The surface this nanobody covers is built around a helix, where hydrophobic side chains sit among polar and charged ones, and it extends onto nearby strands and loops. It belongs to a Xcc1710-like domain-containing protein from Piscirickettsia.

The target sequence, which may be one domain of the protein, is: MQFSRDIIEQKFFIRSFENNTFKINDQSYETSLLVSHDSLTPWQKTQLSELTEEDFKTLSALEVEVILLGTGAKQHFLPFHQQKILLMKGIGIEAMSTHAACKTYNILVAEGRKVAALLLMQ

The starting nanobody is: QVQLQESGGGLVQPGGSLRLSCAASGFTISDDAMSWVRQAPGEGREWVSSIYFGGGLKYYADSVKGRFTIARDNVKNTLYLLMDSLKSDDTAVYYCARYDFEEFRLGSWGQGTQVTVSS

This is the structural model for those sequences.
Amino acid sequence: MQFSRDIIEQKFFIRSFENNTFKINDQSYETSLLVSHDSLTPWQKTQLSELTEEDFKTLSALEVEVILLGTGAKQHFLPFHQQKILLMKGIGIEAMSTHAACKTYNILVAEGRKVAALLLMQ
Amino acid sequence: QVQLQESGGGLVQPGGSLRLSCAASGFTISDDAMSWVRQAPGEGREWVSSIYFGGGLKYYADSVKGRFTIARDNVKNTLYLLMDSLKSDDTAVYYCARYDFEEFRLGSWGQGTQVTVSS
């Protein structure tokens, strides 16, 4: 199946994550990112422990079915109380290493699913 | 080298259950996205279910939702498909497959295991 039939839409795909650098389409980024198929926003925080209730309220406003949370080099668990705002809005959240989040994001976007990835750069 | 070997197929009556296994070698299944795909006689391949890194994210084709469960055992490096409430329409060869993250499609495939649902 080819993705290029819709010439008015260009989706963001994460081509690589190496040496603390994301390559997304033809551009390189050295910060944490919040990415979806049509949006790419720098994120100022790098560690899971820095995320606040306000950050999760911001995430809860996204029109997605799932948020992938890349927690850096290793997978870290997200306490339930932080997940609750998202779950109440029907938004799933899955924590994993940032590398795994990049891989998973690309497949879900290619499958046409509504996904966002918050990619923390630790 | 990547190898995938399915097993656990067989003949079962309608309403019955089977568990399919896919033993993986040459890669770690917990680091990848894996799928089950089936092919009925004379038909094209039909995607059945996928499981992604982390294991909490799973998707199913509408035709099997509520009846089939995808799972994996990271210690045994083995993918499973638990099939309940089997119907004649589920008769097919079942393949496990590994996503190719560079091509954004299924890349490596097993040999398949036959599931036959008949009275």
């Amino acid at each position: 199946m080819q993705f290029s039939r819709d010439i008015i839409e260009q989706k963001f795909f994460i081509r690589s994550f190496e040496n603390n650098t994301f390559k997304i389409n033809d551009q390189s980024y050295e910060t944490s990112l919040l990415v979806s198929h049509d949006s790419l926003t720098p994120w100022q925080k790098t560690q899971l422990s820095e995320l606040t209730e306000e950050d999760f309220k911001t995430l809860s406003a996204l029109e997605v079915e799932v948020i992938l949370l890349g927690t850096g080099a290793k997978q870290h668990f997200l306490p339930f109380h932080q997940q609750k705002i998202l779950l109440m809005k029907g938004i799933g959240i899955e924590a994993m290493s940032t590398h795994a989040a990049c891989k998973t994001y690309n497949i879900l976007v290619a499958e046409g699913r509504k996904v966002a990835a918050l990619l923390l750069m630790q | 080298q990547v190898q995938l070997q399915e097993s656990g197929g067989g003949l079962v009556q309608p309403g019955g259950s089977l568990r399919l296994s896919c033993a993986a070698s040459g890669f770690t299944i917990s680091d990848d996205a894996m799928s089950w795909v089936r092919q009925a006689p004379g038909e094209g391949r039909e995607w059945v279910s996928s499981i992604y890194f982390g294991g909490g994210l799973k998707y199913y084709a509408d035709s099997v939702k509520g009846r089939f469960t995808i799972a994996r055992d990271n210690v045994k490096n083995t993918l499973y498909l638990l099939m309940d409430s089997l119907k004649s329409d589920d008769t097919a060869v079942y393949y496990c497959a590994r996503y190719d993250f560079e091509e954004f499609r299924l890349g490596s495939w097993g040999q398949g295991t036959q599931v036959t649902v008949s009275s």

All structures and binding outcomes here are computed, not measured. Residues are numbered sequentially along each chain, rather than by an antibody scheme. Each variant is built on and compared with the parent sequence, meaning the best design so far.

## F104E

Can glutamate replace the binder's F104, a CDR3 residue resting against target N106? Predicted binding is weaker, and the parent sequence stays. The variant has no reliably modelled position on the target, but a charged side chain is plausibly harder to bury here than a ring.

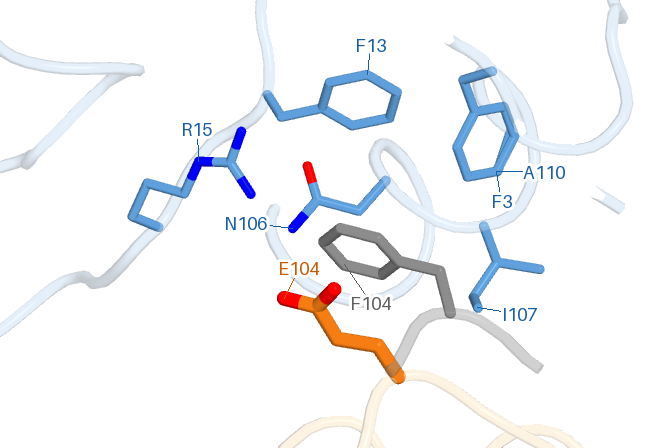
F104E laid onto the parent's pose, with the old side chain in gray, the new one in orange, and target residues including F13, N106 and I107 in blue. Here and below, any dashes link polar atoms that lie close in one sampled model; the description keeps to bonds found in a majority of the models.

## Y52F

Does Y52 in the binder's CDR2 need its hydroxyl? This tyrosine touches target T104, I107 and L108 and forms a hydrogen bond with E111.

The mutation is expected to hurt and is dropped. No dependable complex emerges, though phenylalanine's inability to make that hydrogen bond is a likely cause.

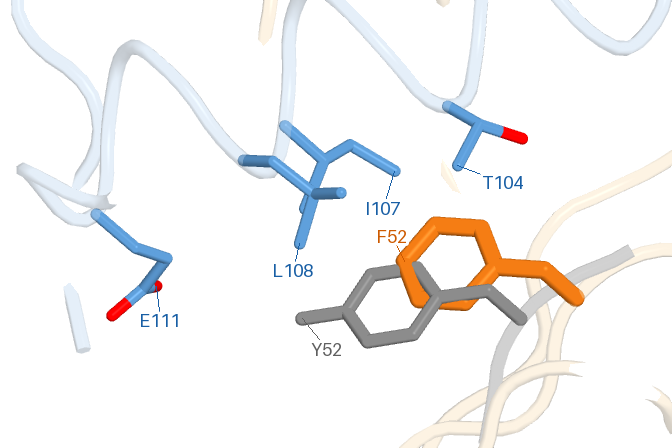
Y52F beside target T104, I107, L108 and E111.

## F53Y

What about adding a hydroxyl next door, where the binder's F53 lies against target M96 and A100? Predicted binding is much stronger, and F53Y enters the parent sequence.

Y53 leaves M96 and lies along the target helix, touching A100, K103, T104 and I107, with a backbone hydrogen bond to T104. Binder Y52 gains packing against target E111, while binder F101 loses target I107. The hydroxyl probably helps seat the ring on this partly polar surface.

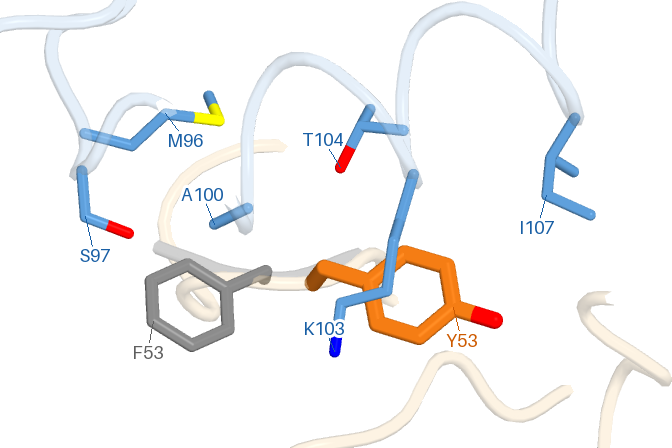
F53Y with target M96, A100, K103, T104 and I107.

## G55S

Can serine replace the binder's G55, a CDR2 glycine with no consistent target contact? The variant is predicted to bind far worse and is set aside. It has no trustworthy pose to explain why, but the loop may need backbone angles that glycine adopts more easily.

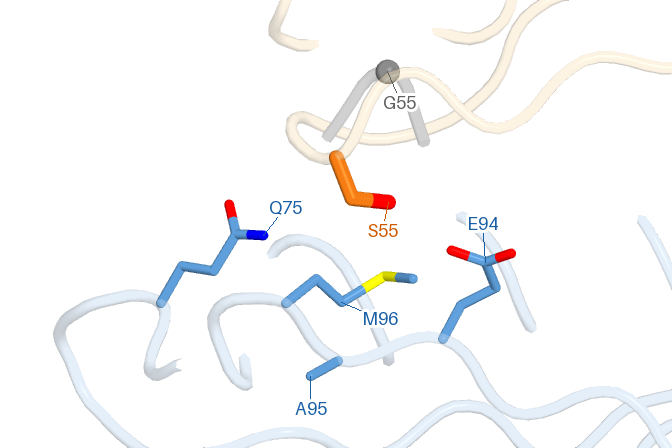
G55S overlaid on the parent's pose, near target Q75, E94, A95 and M96.

## I29V/Y99V

What happens when two binder residues shrink to valine? I29 in CDR1 makes no lasting contact, while Y99 in CDR3 touches target I107 and, in the current parent, hydrogen-bonds to target E111.

Predicted binding is sharply reduced, so the pair is discarded. The binding geometry is uncertain. Losing the tyrosine's contacts is a plausible cause, although this variant alone cannot separate the mutations.

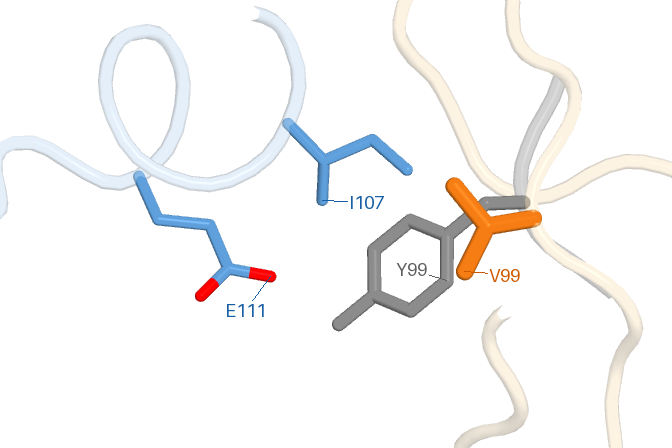
The Y99V mutation with target I107 and E111.

## Y53P

How does proline fare at binder position 53? The tyrosine there touches target A100, K103, T104 and I107 and makes the backbone hydrogen bond to T104.

The modelled interaction gets much weaker, and tyrosine stays. Proline reaches only A100, and target E111 loses both its packing with binder Y52 and its hydrogen bond with binder Y99. A new salt bridge between binder D32 and target K103 apparently cannot cover those losses.

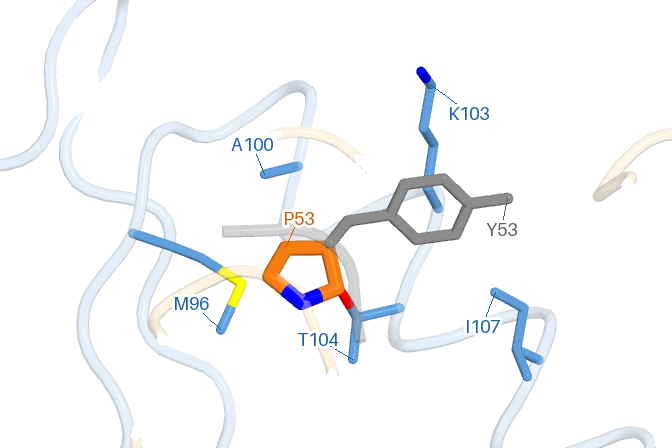
Y53P among target M96, A100, K103, T104 and I107.

## Y99V

What does valine do on its own in place of binder Y99, the partner of target I107 and E111? Predicted binding is far weaker, so Y99 is retained. No convincing pose results, but valine's short reach and lack of a hydroxyl are likely reasons. This mutation could account for the earlier pair's result without I29V.

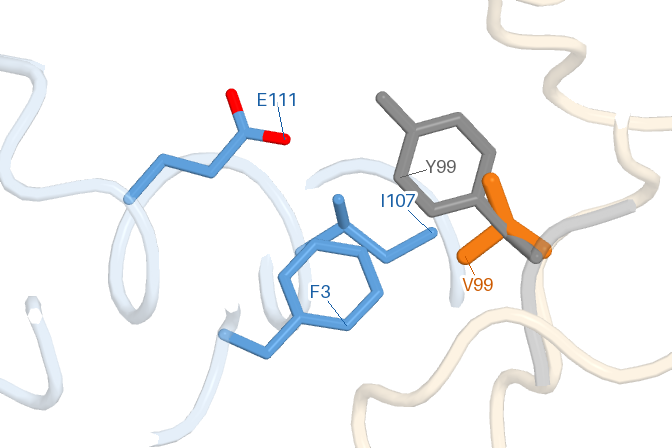
Y99V near target F3, I107 and E111.

## G54L

Could leucine sit in the binder's CDR2 in place of G54, which only grazes target A100? This is expected to hurt badly, and the glycine is kept. With no reliable complex to inspect, crowding and a distorted turn both remain possible explanations.

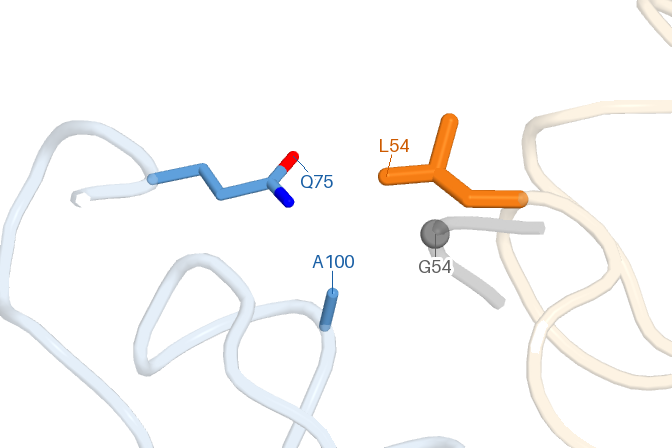
G54L alongside target Q75 and A100.

## G55S/F101Y

What if G55S is paired with a tyrosine in CDR3? In the parent sequence, binder G55 has no regular partner and binder F101 leans on target K103.

The pair is predicted to bind much worse and is not adopted. S55 reaches target E94, Y101 touches target K103 and I107, and binder D32 forms a salt bridge with K103. However, binder Y53 loses target K103 and T104, hydrogen bond included. New contacts seem a poor trade for that loss, and G55S is already costly alone.

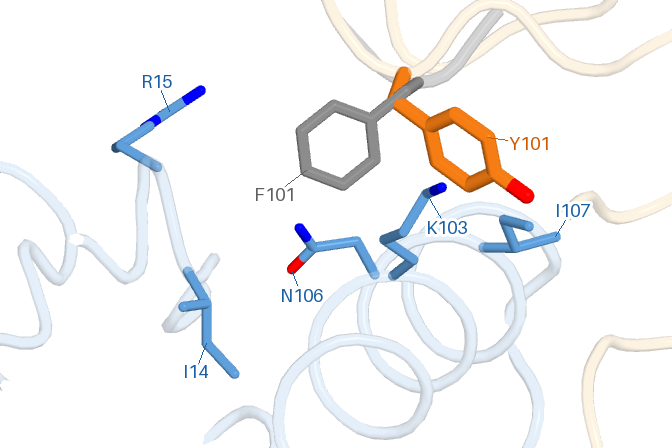
The F101Y mutation with target residues including K103, N106 and I107.

## Y53P/Y99V

How does the binder respond to replacing two tyrosines together? Its Y53 spans target A100, K103, T104 and I107, and its Y99 engages target I107 and E111.

Predicted binding is greatly reduced, as with each mutation alone, and both tyrosines stay. The nanobody shifts, leaving P53 on target M96 and A100, and V99 and F101 on target I107. Binder D32 pairs with target K103, but binder R98 brings a like charge close to that lysine, and binder Y52 loses its packing on target E111. The rearrangement seems unable to replace the two rings and their hydrogen bonds.

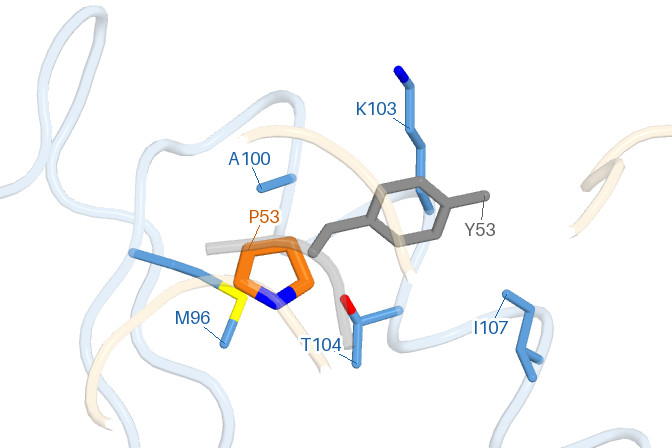
The Y53P mutation against target M96, A100, K103, T104 and I107.

## Y59F

Does the hydroxyl matter on Y59, the binder's CDR2 residue lying against target L108 and R113? Predicted binding is improved without it, and Y59F joins F53Y in the parent sequence.

F59 keeps both contacts and adds target V66, although binder L57 loses target L108. Unlike Y52, this tyrosine shows no hydrogen bond to the target, so a plain ring may fit the same spot with a smaller cost for shedding water.

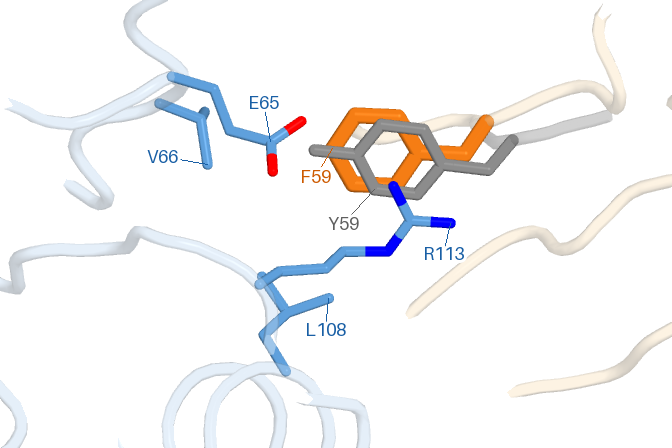
Y59F with target E65, V66, L108 and R113.

## Y99F

What does the same swap do at binder Y99, which touches target I107 and E111 and hydrogen-bonds to the latter? The modelled interaction gets far weaker, and the parent sequence stands.

F99 contacts target F3 and I107 but no longer E111, and binder Y53 loses its hydrogen bond to target T104. Together with Y99V, this suggests that hydrophobic contact is not enough here without the hydroxyl.

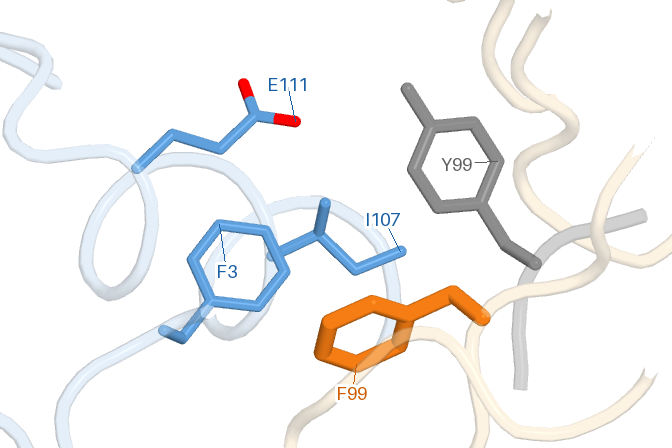
Y99F beside target F3, I107 and E111.

## G54M/F104N

Can the binder take methionine in CDR2 and asparagine in CDR3? Its G54 just brushes target Q75 and A100, while its F104 now rests on target F13 and N106.

The variant is predicted to bind far worse, and neither mutation is kept. Its placement is unresolved. Both positions have been sensitive before, so either the added bulk or the lost ring could contribute.

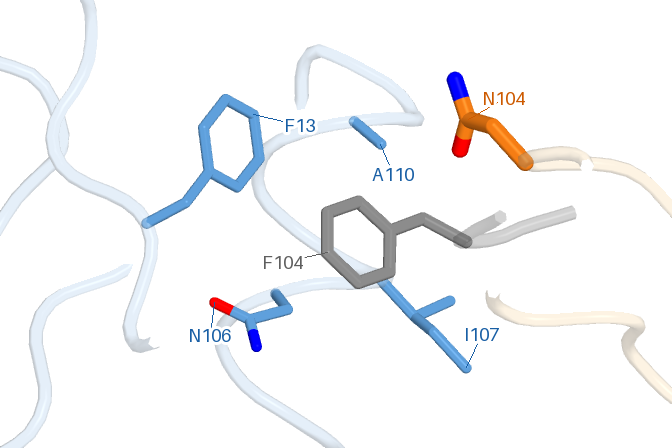
F104N superimposed on the parent's pose, with target F13, N106, I107 and A110.

## Y53F

With F59 in place, can binder position 53 return to phenylalanine? Y53 still contacts target A100, K103, T104 and I107, with its backbone hydrogen bond to T104.

Predicted binding is much weaker, so the tyrosine remains. The ring goes back to target M96 and A100, and binder Y99 loses its hydrogen bond to target E111. This mirrors Y99F and suggests that the two tyrosines help hold each other in position.

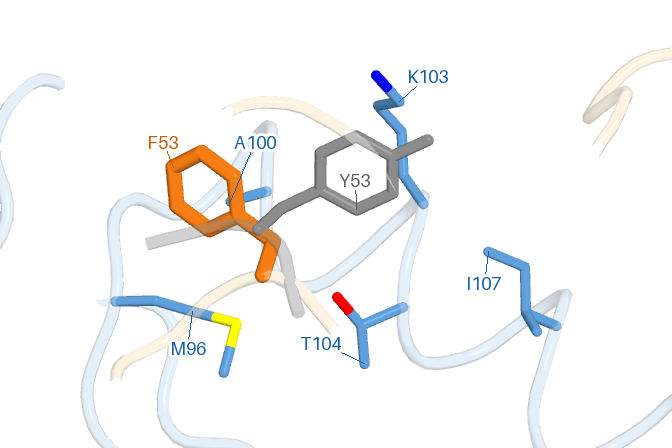
Y53F among target M96, A100, K103, T104 and I107.

## I29V/F101S

What comes of trimming binder I29, which has no stable target contact, along with binder F101, which touches target K103? The variant is predicted to bind better and becomes the parent sequence.

V29 still lacks a steady partner, S101 keeps the K103 contact, and binder L57 regains target L108. A small polar residue may suit the lysine's surroundings, but the contacts explain little, and neither mutation can be credited alone.

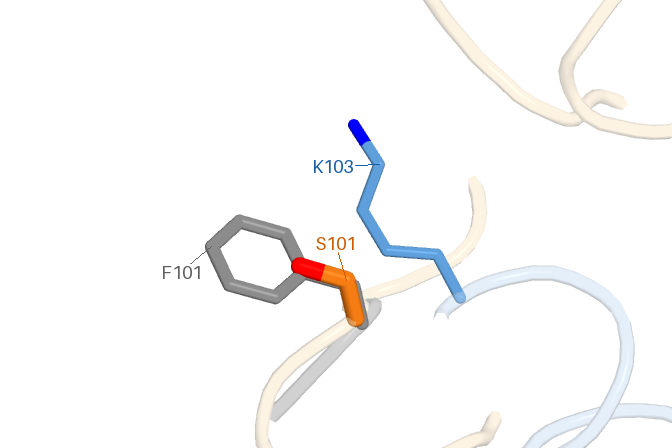
The F101S mutation next to target K103.

## F104I

Would isoleucine serve in place of binder F104, against target F13 and N106? Predicted binding is reduced, and phenylalanine stays.

I104 keeps both partners and adds target I107, so lost contacts do not explain the result. A flat aromatic ring may match this surface better than either a branched chain or the glutamate tried earlier.

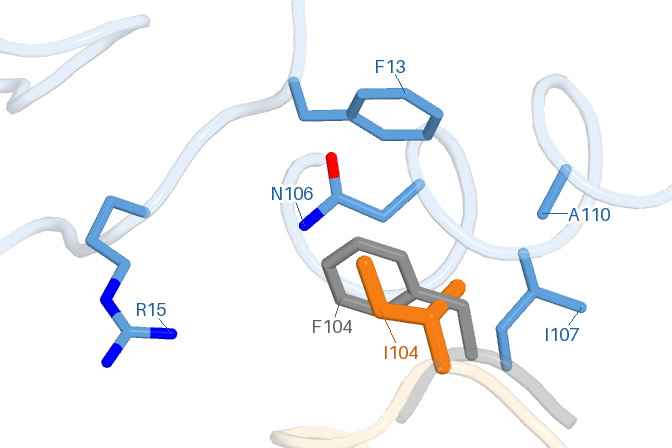
F104I with target F13, R15, N106, I107 and A110.

## What this target wants

The best design overall carries I29V/F53Y/Y59F/F101S. It is predicted to bind far better than the starting nanobody, and its interface is modelled with confidence.

Its sequence is: QVQLQESGGGLVQPGGSLRLSCAASGFTVSDDAMSWVRQAPGEGREWVSSIYYGGGLKFYADSVKGRFTIARDNVKNTLYLLMDSLKSDDTAVYYCARYDSEEFRLGSWGQGTQVTVSS

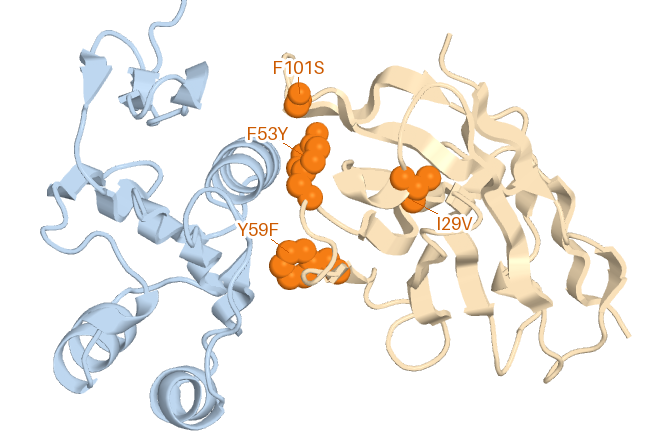
The whole final complex, with the target in pale blue, the binder in pale orange, and side chains that differ from the start as orange spheres.

The predictions favor three binder tyrosines gathered around target I107, each combining ring packing with a hydrogen bond: Y52 and Y99 to target E111, and Y53 to target T104. Removing any of their hydroxyls is expected to hurt, especially at 53 and 99.

Around that core, they favor phenylalanine at binder position 59, which in the final model touches target E65, L108 and R113, and at 104, against target F13 and N106. Binder L57 touches target E94 and L108 but is never varied. Position 101 can do without a ring beside target K103, at least when serine comes with I29V.

The changes to avoid, on these predictions, are replacing the binder's glycines at 54 and 55, shrinking its tyrosines at 53 and 99, and swapping the ring at 104 for a charged or branched side chain. Extra contacts, even a salt bridge, are not expected to help when they come at the expense of the central tyrosines' hold on the helix.